The target was a heavy-metal-associated domain-containing protein from Candidatus Sysuiplasma superficiale: MNENHRESVMLRVSGMTCQDCVMHVKKAILSLDGVTDAKVDLKTGDANVVYEPERVKPDDILALRIFRPPSHYSASIKER

The starting binder was a 117-residue nanobody, numbered sequentially along its chain: QVQLQESGGGLVQAGGSLRLSCKASGITSINRLDTWYRQAPGKERELVALITNNGVTATVDSVKGRFTISRDNVQNTVYLEMNNLKPEDTAVYYCNAQVPRTGEEYWGQGTQVTVSS

Here is the predicted structure of the unmutated complex.
Amino acid sequence: MNENHRESVMLRVSGMTCQDCVMHVKKAILSLDGVTDAKVDLKTGDANVVYEPERVKPDDILALRIFRPPSHYSASIKER
Amino acid sequence: QVQLQESGGGLVQAGGSLRLSCKASGITSINRLDTWYRQAPGKERELVALITNNGVTATVDSVKGRFTISRDNVQNTVYLEMNNLKPEDTAVYYCNAQVPRTGEEYWGQGTQVTVSS
């Protein structure tokens, strides 16, 4: 098992209207075990998430409570 | 039992510096997300800075370049170094720790930072 292996995925995040929103989304993604970095762009809604594929999958990121009702944020994988 | 204790707050003149500390006790896991929040009178609590278990940091734009978050894993202490302080930084500052595996979240009691003009 290669525990140093990292992958990235680009998400489209809806519902972000200010930099406070960006920080909340960033914190939620970074709270998931196996995520090592998240760069979130308010203007485009893009989030580049770096993760360890042995610990977490992109679908786990999409399943975060912040991206589920009643939250006003949602996310999808940009290049699937 | 997990406890987070903030220290290092106080009264400082504009342009001054403070370093806040958040010492954790009772935590047996090192895999956690540490965050500083602040709450000014009459305002909602806002996220200021975060640091991951791997040392990745982020700060809100209003404090970027002035505040630095860091963590000493041996001392189990998270720091917020605040430079070039402004009156709008006046708030109670809270540290927060979230454990990804369990989803458990812990808060400190807060430390007051007051910046005079």

The site ran along a target helix from Gln19 to Ser31 and into the following loop. At its centre, target Lys27 formed hydrogen bonds with binder Tyr37 and Asn96 and a salt bridge with binder Glu105. The nanobody's Leu33, Leu47 and Leu50 covered the surface formed by target Met23, Lys27 and Leu30, while CDR3 reached target Asp33 in the loop. All structures and effects on binding described here were computed, not measured.

Round 1 tried Arg101Tyr in CDR3, and predicted binding was worse than that of the starting design, which remained the incumbent. The arginine had formed a salt bridge with target Asp33, although it also lay near the like charge of target Arg55. The variant could not be placed reliably, but the salt bridge may have been worth more than any relief from repulsion.

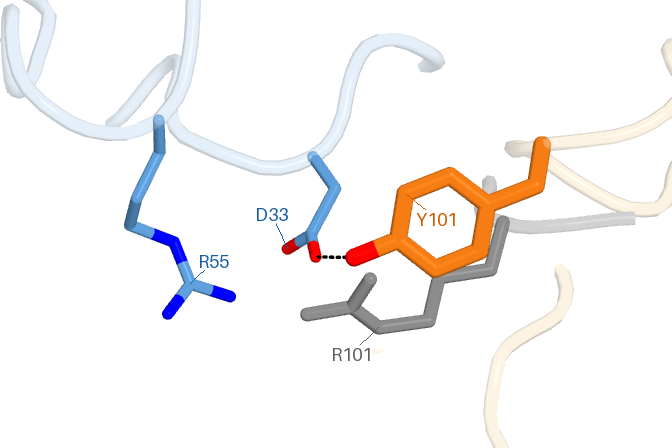
Arg101Tyr is shown near target Asp33 and Arg55, with the old side chain gray, the new one orange and target residues blue. Only one of the repeated predictions is pictured each time, with dashes for its possible hydrogen bonds; a bond that most other predictions lack is treated as absent in the text.

Round 2 introduced Leu33Tyr + Thr35Ile in CDR1, and modelled binding was severely impaired. Binder Leu33 had rested against target Lys27, Leu30 and Ser31, and binder Thr35 against the same lysine. No dependable pose emerged. Larger side chains may have crowded the helix, though neither mutation could be blamed separately.

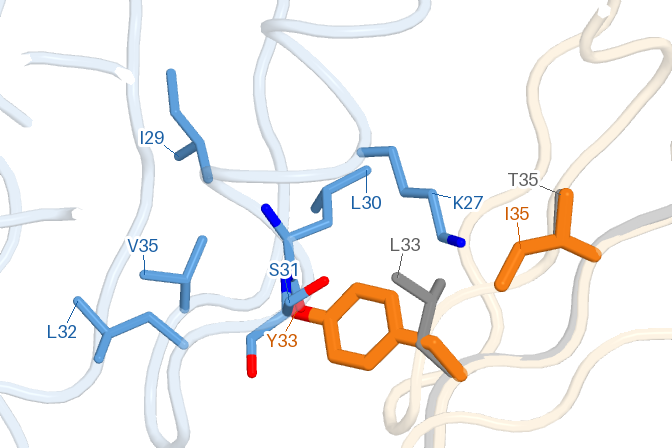
Leu33Tyr + Thr35Ile is shown with target Lys27, Leu30, Ser31 and their neighbours.

In round 3, the Pro100Arg variant was predicted to be a better binder than the incumbent and replaced it. Proline had simply lain against target Ser31 and Asp33. Arginine kept the Ser31 contact and donated hydrogen bonds to the backbone of target Leu30 and Val35, while binder Val56 gained contact with target Asp37. Carbonyls left exposed where a helix ends are good partners for a guanidinium group, which probably explained the gain.

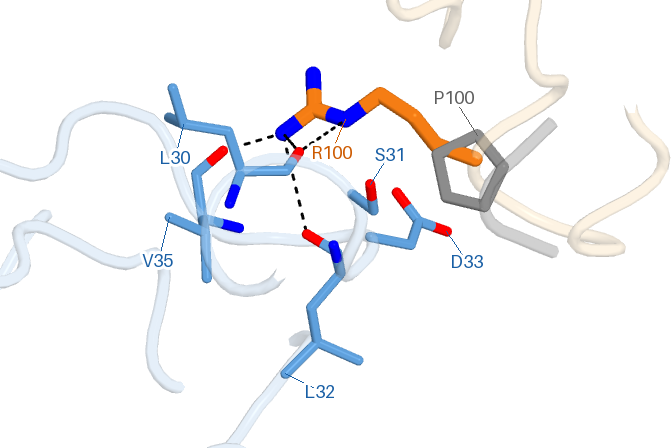
Pro100Arg is shown with target Leu30, Ser31, Asp33 and Val35.

With Leu50Lys in round 4, predicted binding weakened sharply. This CDR2 leucine had covered target Met23 and Lys27, and the variant had no convincing placement. Lysine presumably put a charge where nonpolar packing was needed, beside a target residue that was already positive.

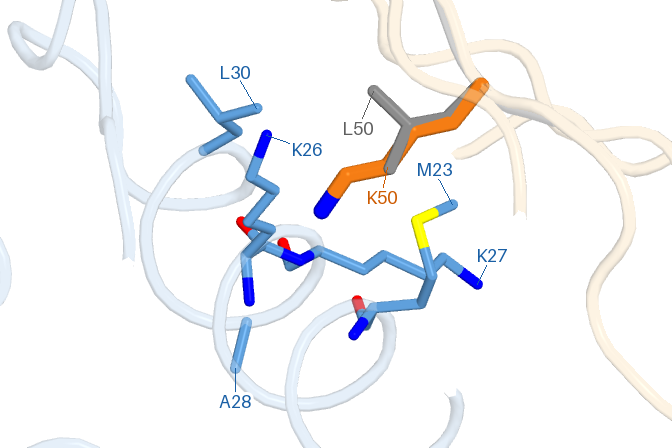
Leu50Lys is shown with target Met23, Lys26, Lys27 and Leu30.

Modelling Asn31Ile in round 5 suggested poorer binding. The CDR1 asparagine had hydrogen-bonded to target Arg55, whereas isoleucine found no lasting partner. Binder Arg32 gained hydrogen bonds to the target backbone at Leu30, Leu32 and Val35, but binder Arg100 lost its hold on target Leu30 and Ser31, and binder Val56 left target Asp37. The new bonds apparently did not repay those losses.

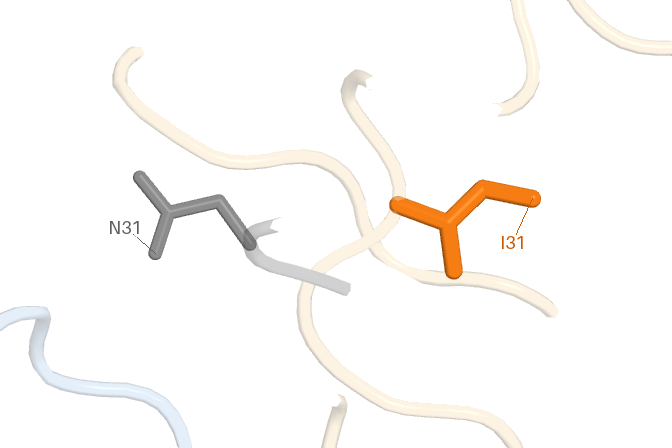
Asn31Ile is shown with no target residue close enough to draw.

After Leu50Ile + Thr52Trp in round 6, computed binding was far worse than the incumbent's. Binder Leu50 had contacted target Met23 and Lys27, and binder Thr52 had sat against target Leu30. Tryptophan might have been too bulky there, but the pose was uncertain and this round could not separate the mutations.

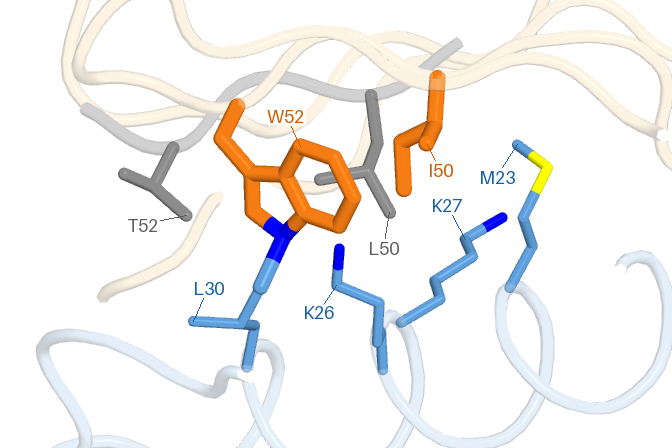
Leu50Ile + Thr52Trp is shown with target Met23, Lys26, Lys27 and Leu30.

Round 7 tested Leu33Arg, and predicted binding was greatly impaired. No trustworthy arrangement replaced the leucine's packing against target Lys27, Leu30 and Ser31. A long, charged side chain seemed ill suited to this close contact, particularly next to a lysine.

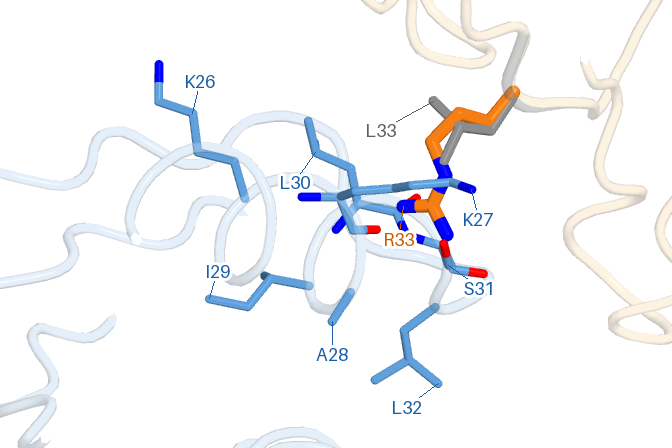
Leu33Arg is shown with the target stretch from Lys26 to Leu32.

The Leu33Pro + Arg100Phe variant of round 8 was modelled as a much worse binder than the incumbent. Its position on the target was unresolved. Proline could have distorted CDR1 while removing the leucine's packing, and the phenylalanine side chain could not donate arginine's hydrogen bonds to target Leu30 and Val35. Either mutation might have been responsible.

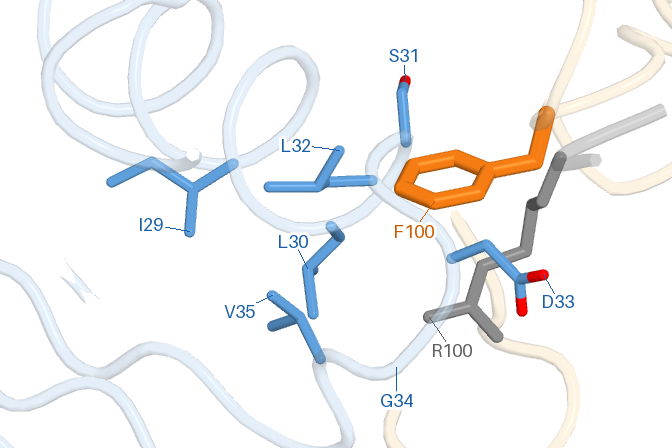
Arg100Phe is shown with the target stretch from Ile29 to Val35.

With Leu50Ile alone in round 9, predicted binding held about steady, and the incumbent stayed. Isoleucine preserved the contacts with target Met23 and Lys27 and also reached Lys26, while binder Asp61 gained a hydrogen bond to target Gln19. Tolerance of this similar hydrophobic residue pointed to Thr52Trp, alone or in combination, as the trouble in round 6.

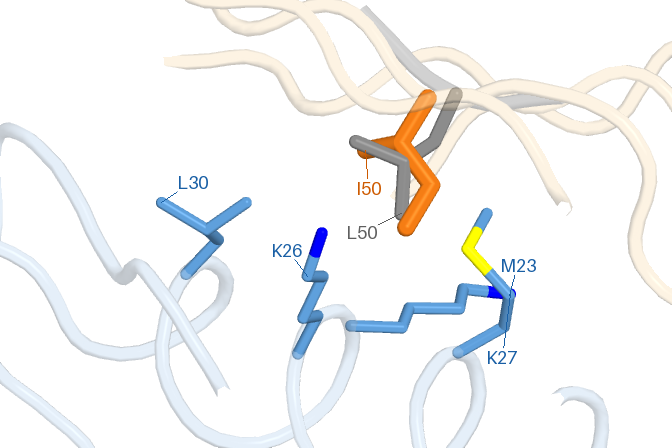
Leu50Ile is shown with target Met23, Lys26, Lys27 and Leu30.

Modelling Leu50Phe in round 10 suggested better binding, and the mutation was carried forward. Where leucine had met target Met23 and Lys27, the ring also covered Lys26 and Leu30. A broader nonpolar face probably suited this patch of methionine, leucine and lysine hydrocarbon stems. Binder Glu46 also no longer lay near the like charge of target Asp20, although binder Val60 and Arg100 gave up some packing.

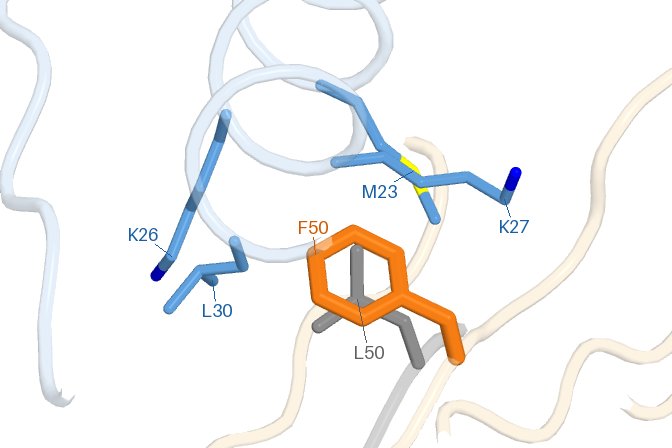
Leu50Phe is shown with target Met23, Lys26, Lys27 and Leu30.

After Arg32Lys + Gly103Arg in round 11, predicted binding was better than the incumbent's, and both mutations were kept. Neither position, in CDR1 and CDR3 respectively, held a consistent target contact before or after, and binder Gln98 lost its hydrogen bond to target Ser31. The contacts did not explain the gain, and neither mutation could take sole credit.

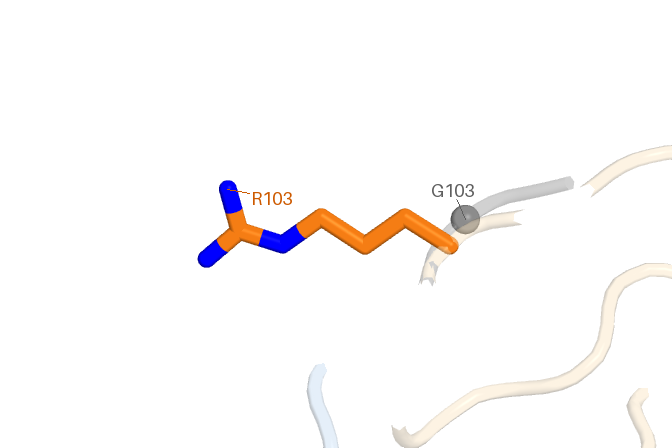
Gly103Arg is shown with no target residue close enough to draw.

Round 12 made Ala58Gly in CDR2, and computed binding improved, giving a new incumbent. Alanine had leaned on target Met23, which glycine only grazed. In exchange, the backbone of binder Thr57 hydrogen-bonded to target Lys26, and target Asp20 gained packing from binder Val60 and a backbone hydrogen bond from binder Asp61. Removing the methyl group may have let this stretch settle closer to the helix.

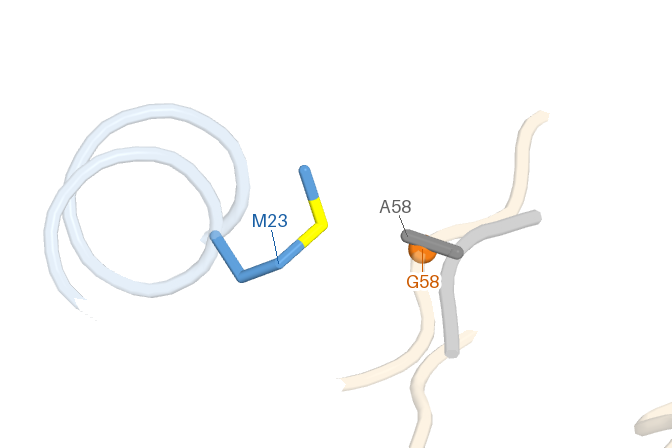
Ala58Gly is shown with target Met23.

In round 13, the Thr52Val variant was predicted to be a far worse binder than the incumbent. Valine still met target Leu30 and added Ser31, but the nanobody shifted. Binder Asp34 gained a salt bridge to target Lys27, while binder Leu33 lost its packing and binder Asn31 its hydrogen bond to target Asp33. Since valine nearly matches threonine in shape, the hydroxyl may have mattered, although it had no evident bond to the target.

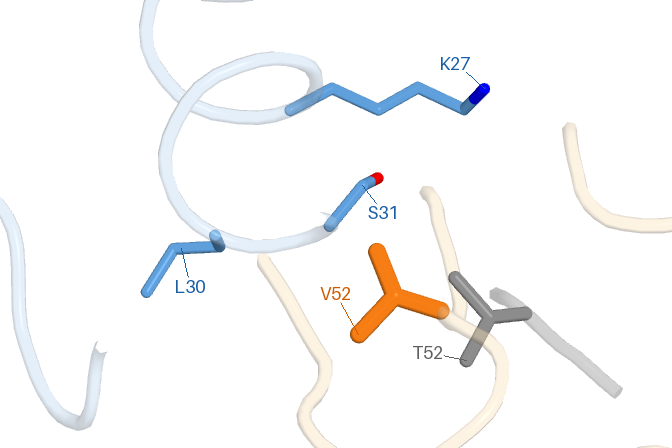
Thr52Val is shown with target Lys27, Leu30 and Ser31.

With Arg100Asp in round 14, modelled binding weakened greatly. In the incumbent, arginine had bonded to the backbone of target Leu30, Leu32 and Val35 and lain against Asp33. Aspartate made no stable contact, the pose moved, and binder Asn31, Asn54 and Thr57 lost their hydrogen bonds to the target. A short acid was presumably a poor match for carbonyl oxygens beside another acid.

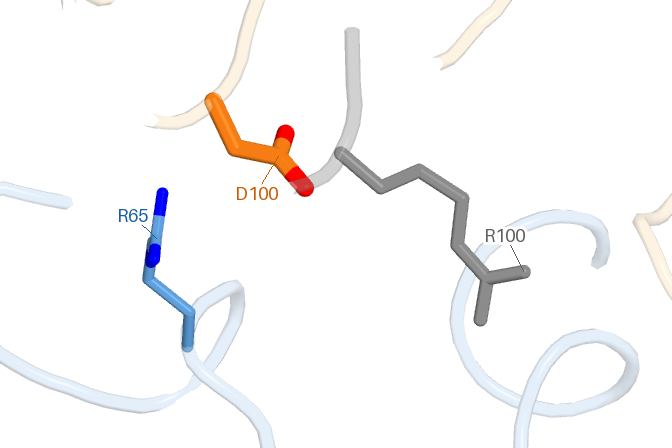
Arg100Asp is shown with target Arg65.

Modelling Arg103Asp in round 15 suggested much poorer binding. Arginine had only brushed target Leu32, and aspartate only brushed target Arg65, in a displaced pose that again lacked the hydrogen bonds from binder Asn31, Asn54 and Thr57. Such faint contacts explained little, though negative charge on CDR3 may have been unwelcome near the loop bearing target Asp33.

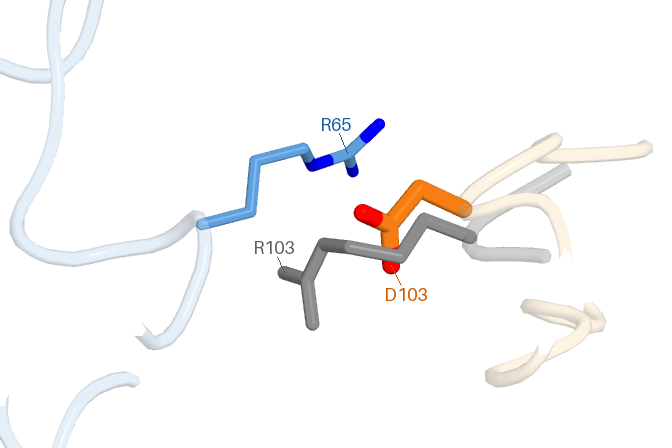
Arg103Asp is shown with target Arg65.

After Val56Tyr + Arg101Gly in round 16, predicted binding was far worse than the incumbent's. Tyrosine kept valine's contact with target Leu30 but exchanged target Asp37 for Thr36, and glycine lost arginine's light touch on target Asp33. The nanobody moved, and binder Asp34 paired with target Lys27 while binder Leu33 and Asn31 lost contacts, as in round 13. Added bulk in CDR2 or a looser, less positive CDR3 could each have contributed.

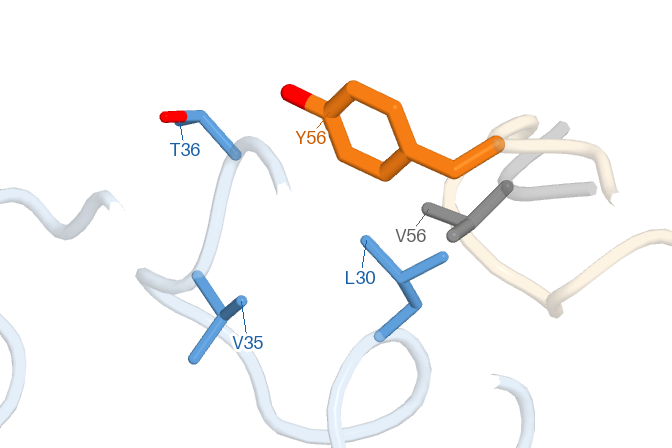
Val56Tyr is shown with target Leu30, Val35 and Thr36.

Round 17 tried Thr52Arg, and computed binding was heavily impaired. Arginine stayed against target Leu30 and added a hydrogen bond to the backbone of target Val35. However, binder Phe50 lost target Met23, binder Val56 lost target Leu30, and binder Thr57 lost its bond to target Lys26. Making room for the long side chain probably cost more than the new bond returned.

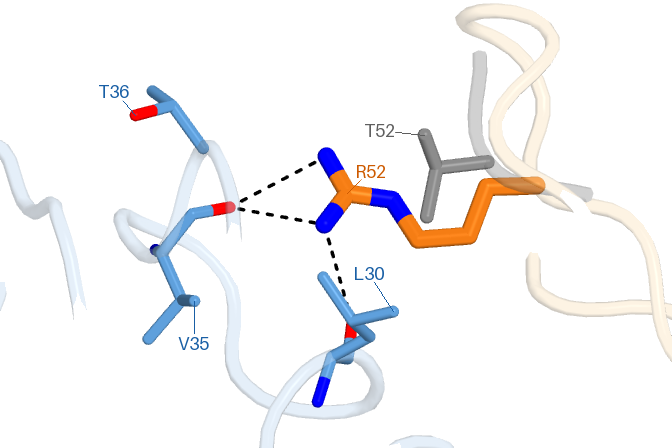
Thr52Arg is shown with target Leu30, Val35 and Thr36.

The best design was the incumbent from round 12, carrying Arg32Lys + Leu50Phe + Ala58Gly + Pro100Arg + Gly103Arg, with a confidently modelled interface and far better predicted binding than the start: QVQLQESGGGLVQAGGSLRLSCKASGITSINKLDTWYRQAPGKERELVAFITNNGVTGTVDSVKGRFTISRDNVQNTVYLEMNNLKPEDTAVYYCNAQVRRTREEYWGQGTQVTVSS

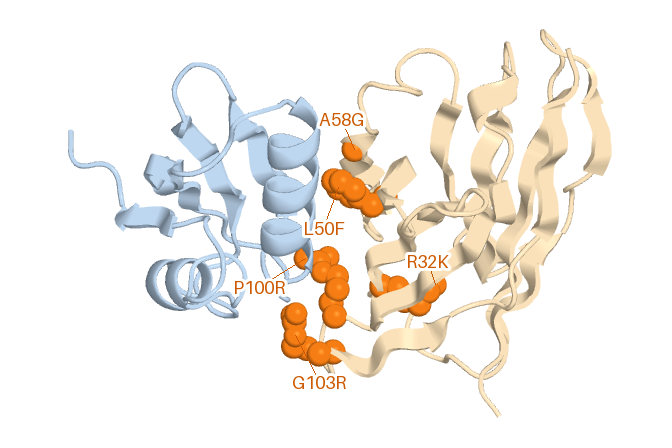
The final complex is shown with the target pale blue, the binder pale orange and side chains that differ from the start as orange spheres.

The predictions favored a binder that covered the target helix with nonpolar side chains and offered hydrogen-bond donors to the backbone at its end. On the nanobody, that meant an aromatic ring at 50, leucine at 33 and arginine at 100, supported by small, polar threonine at 52, glycine at 58 and asparagine at 31. Binder Tyr37 and Leu47 also engaged target Lys27 but were never varied. The predictions argued against positive charge at binder positions 33 and 50, acids at 100 and 103, replacing Arg101, and either enlarging Thr52 or removing its hydroxyl. They also disfavored new polar contacts gained at the expense of packing along the helix.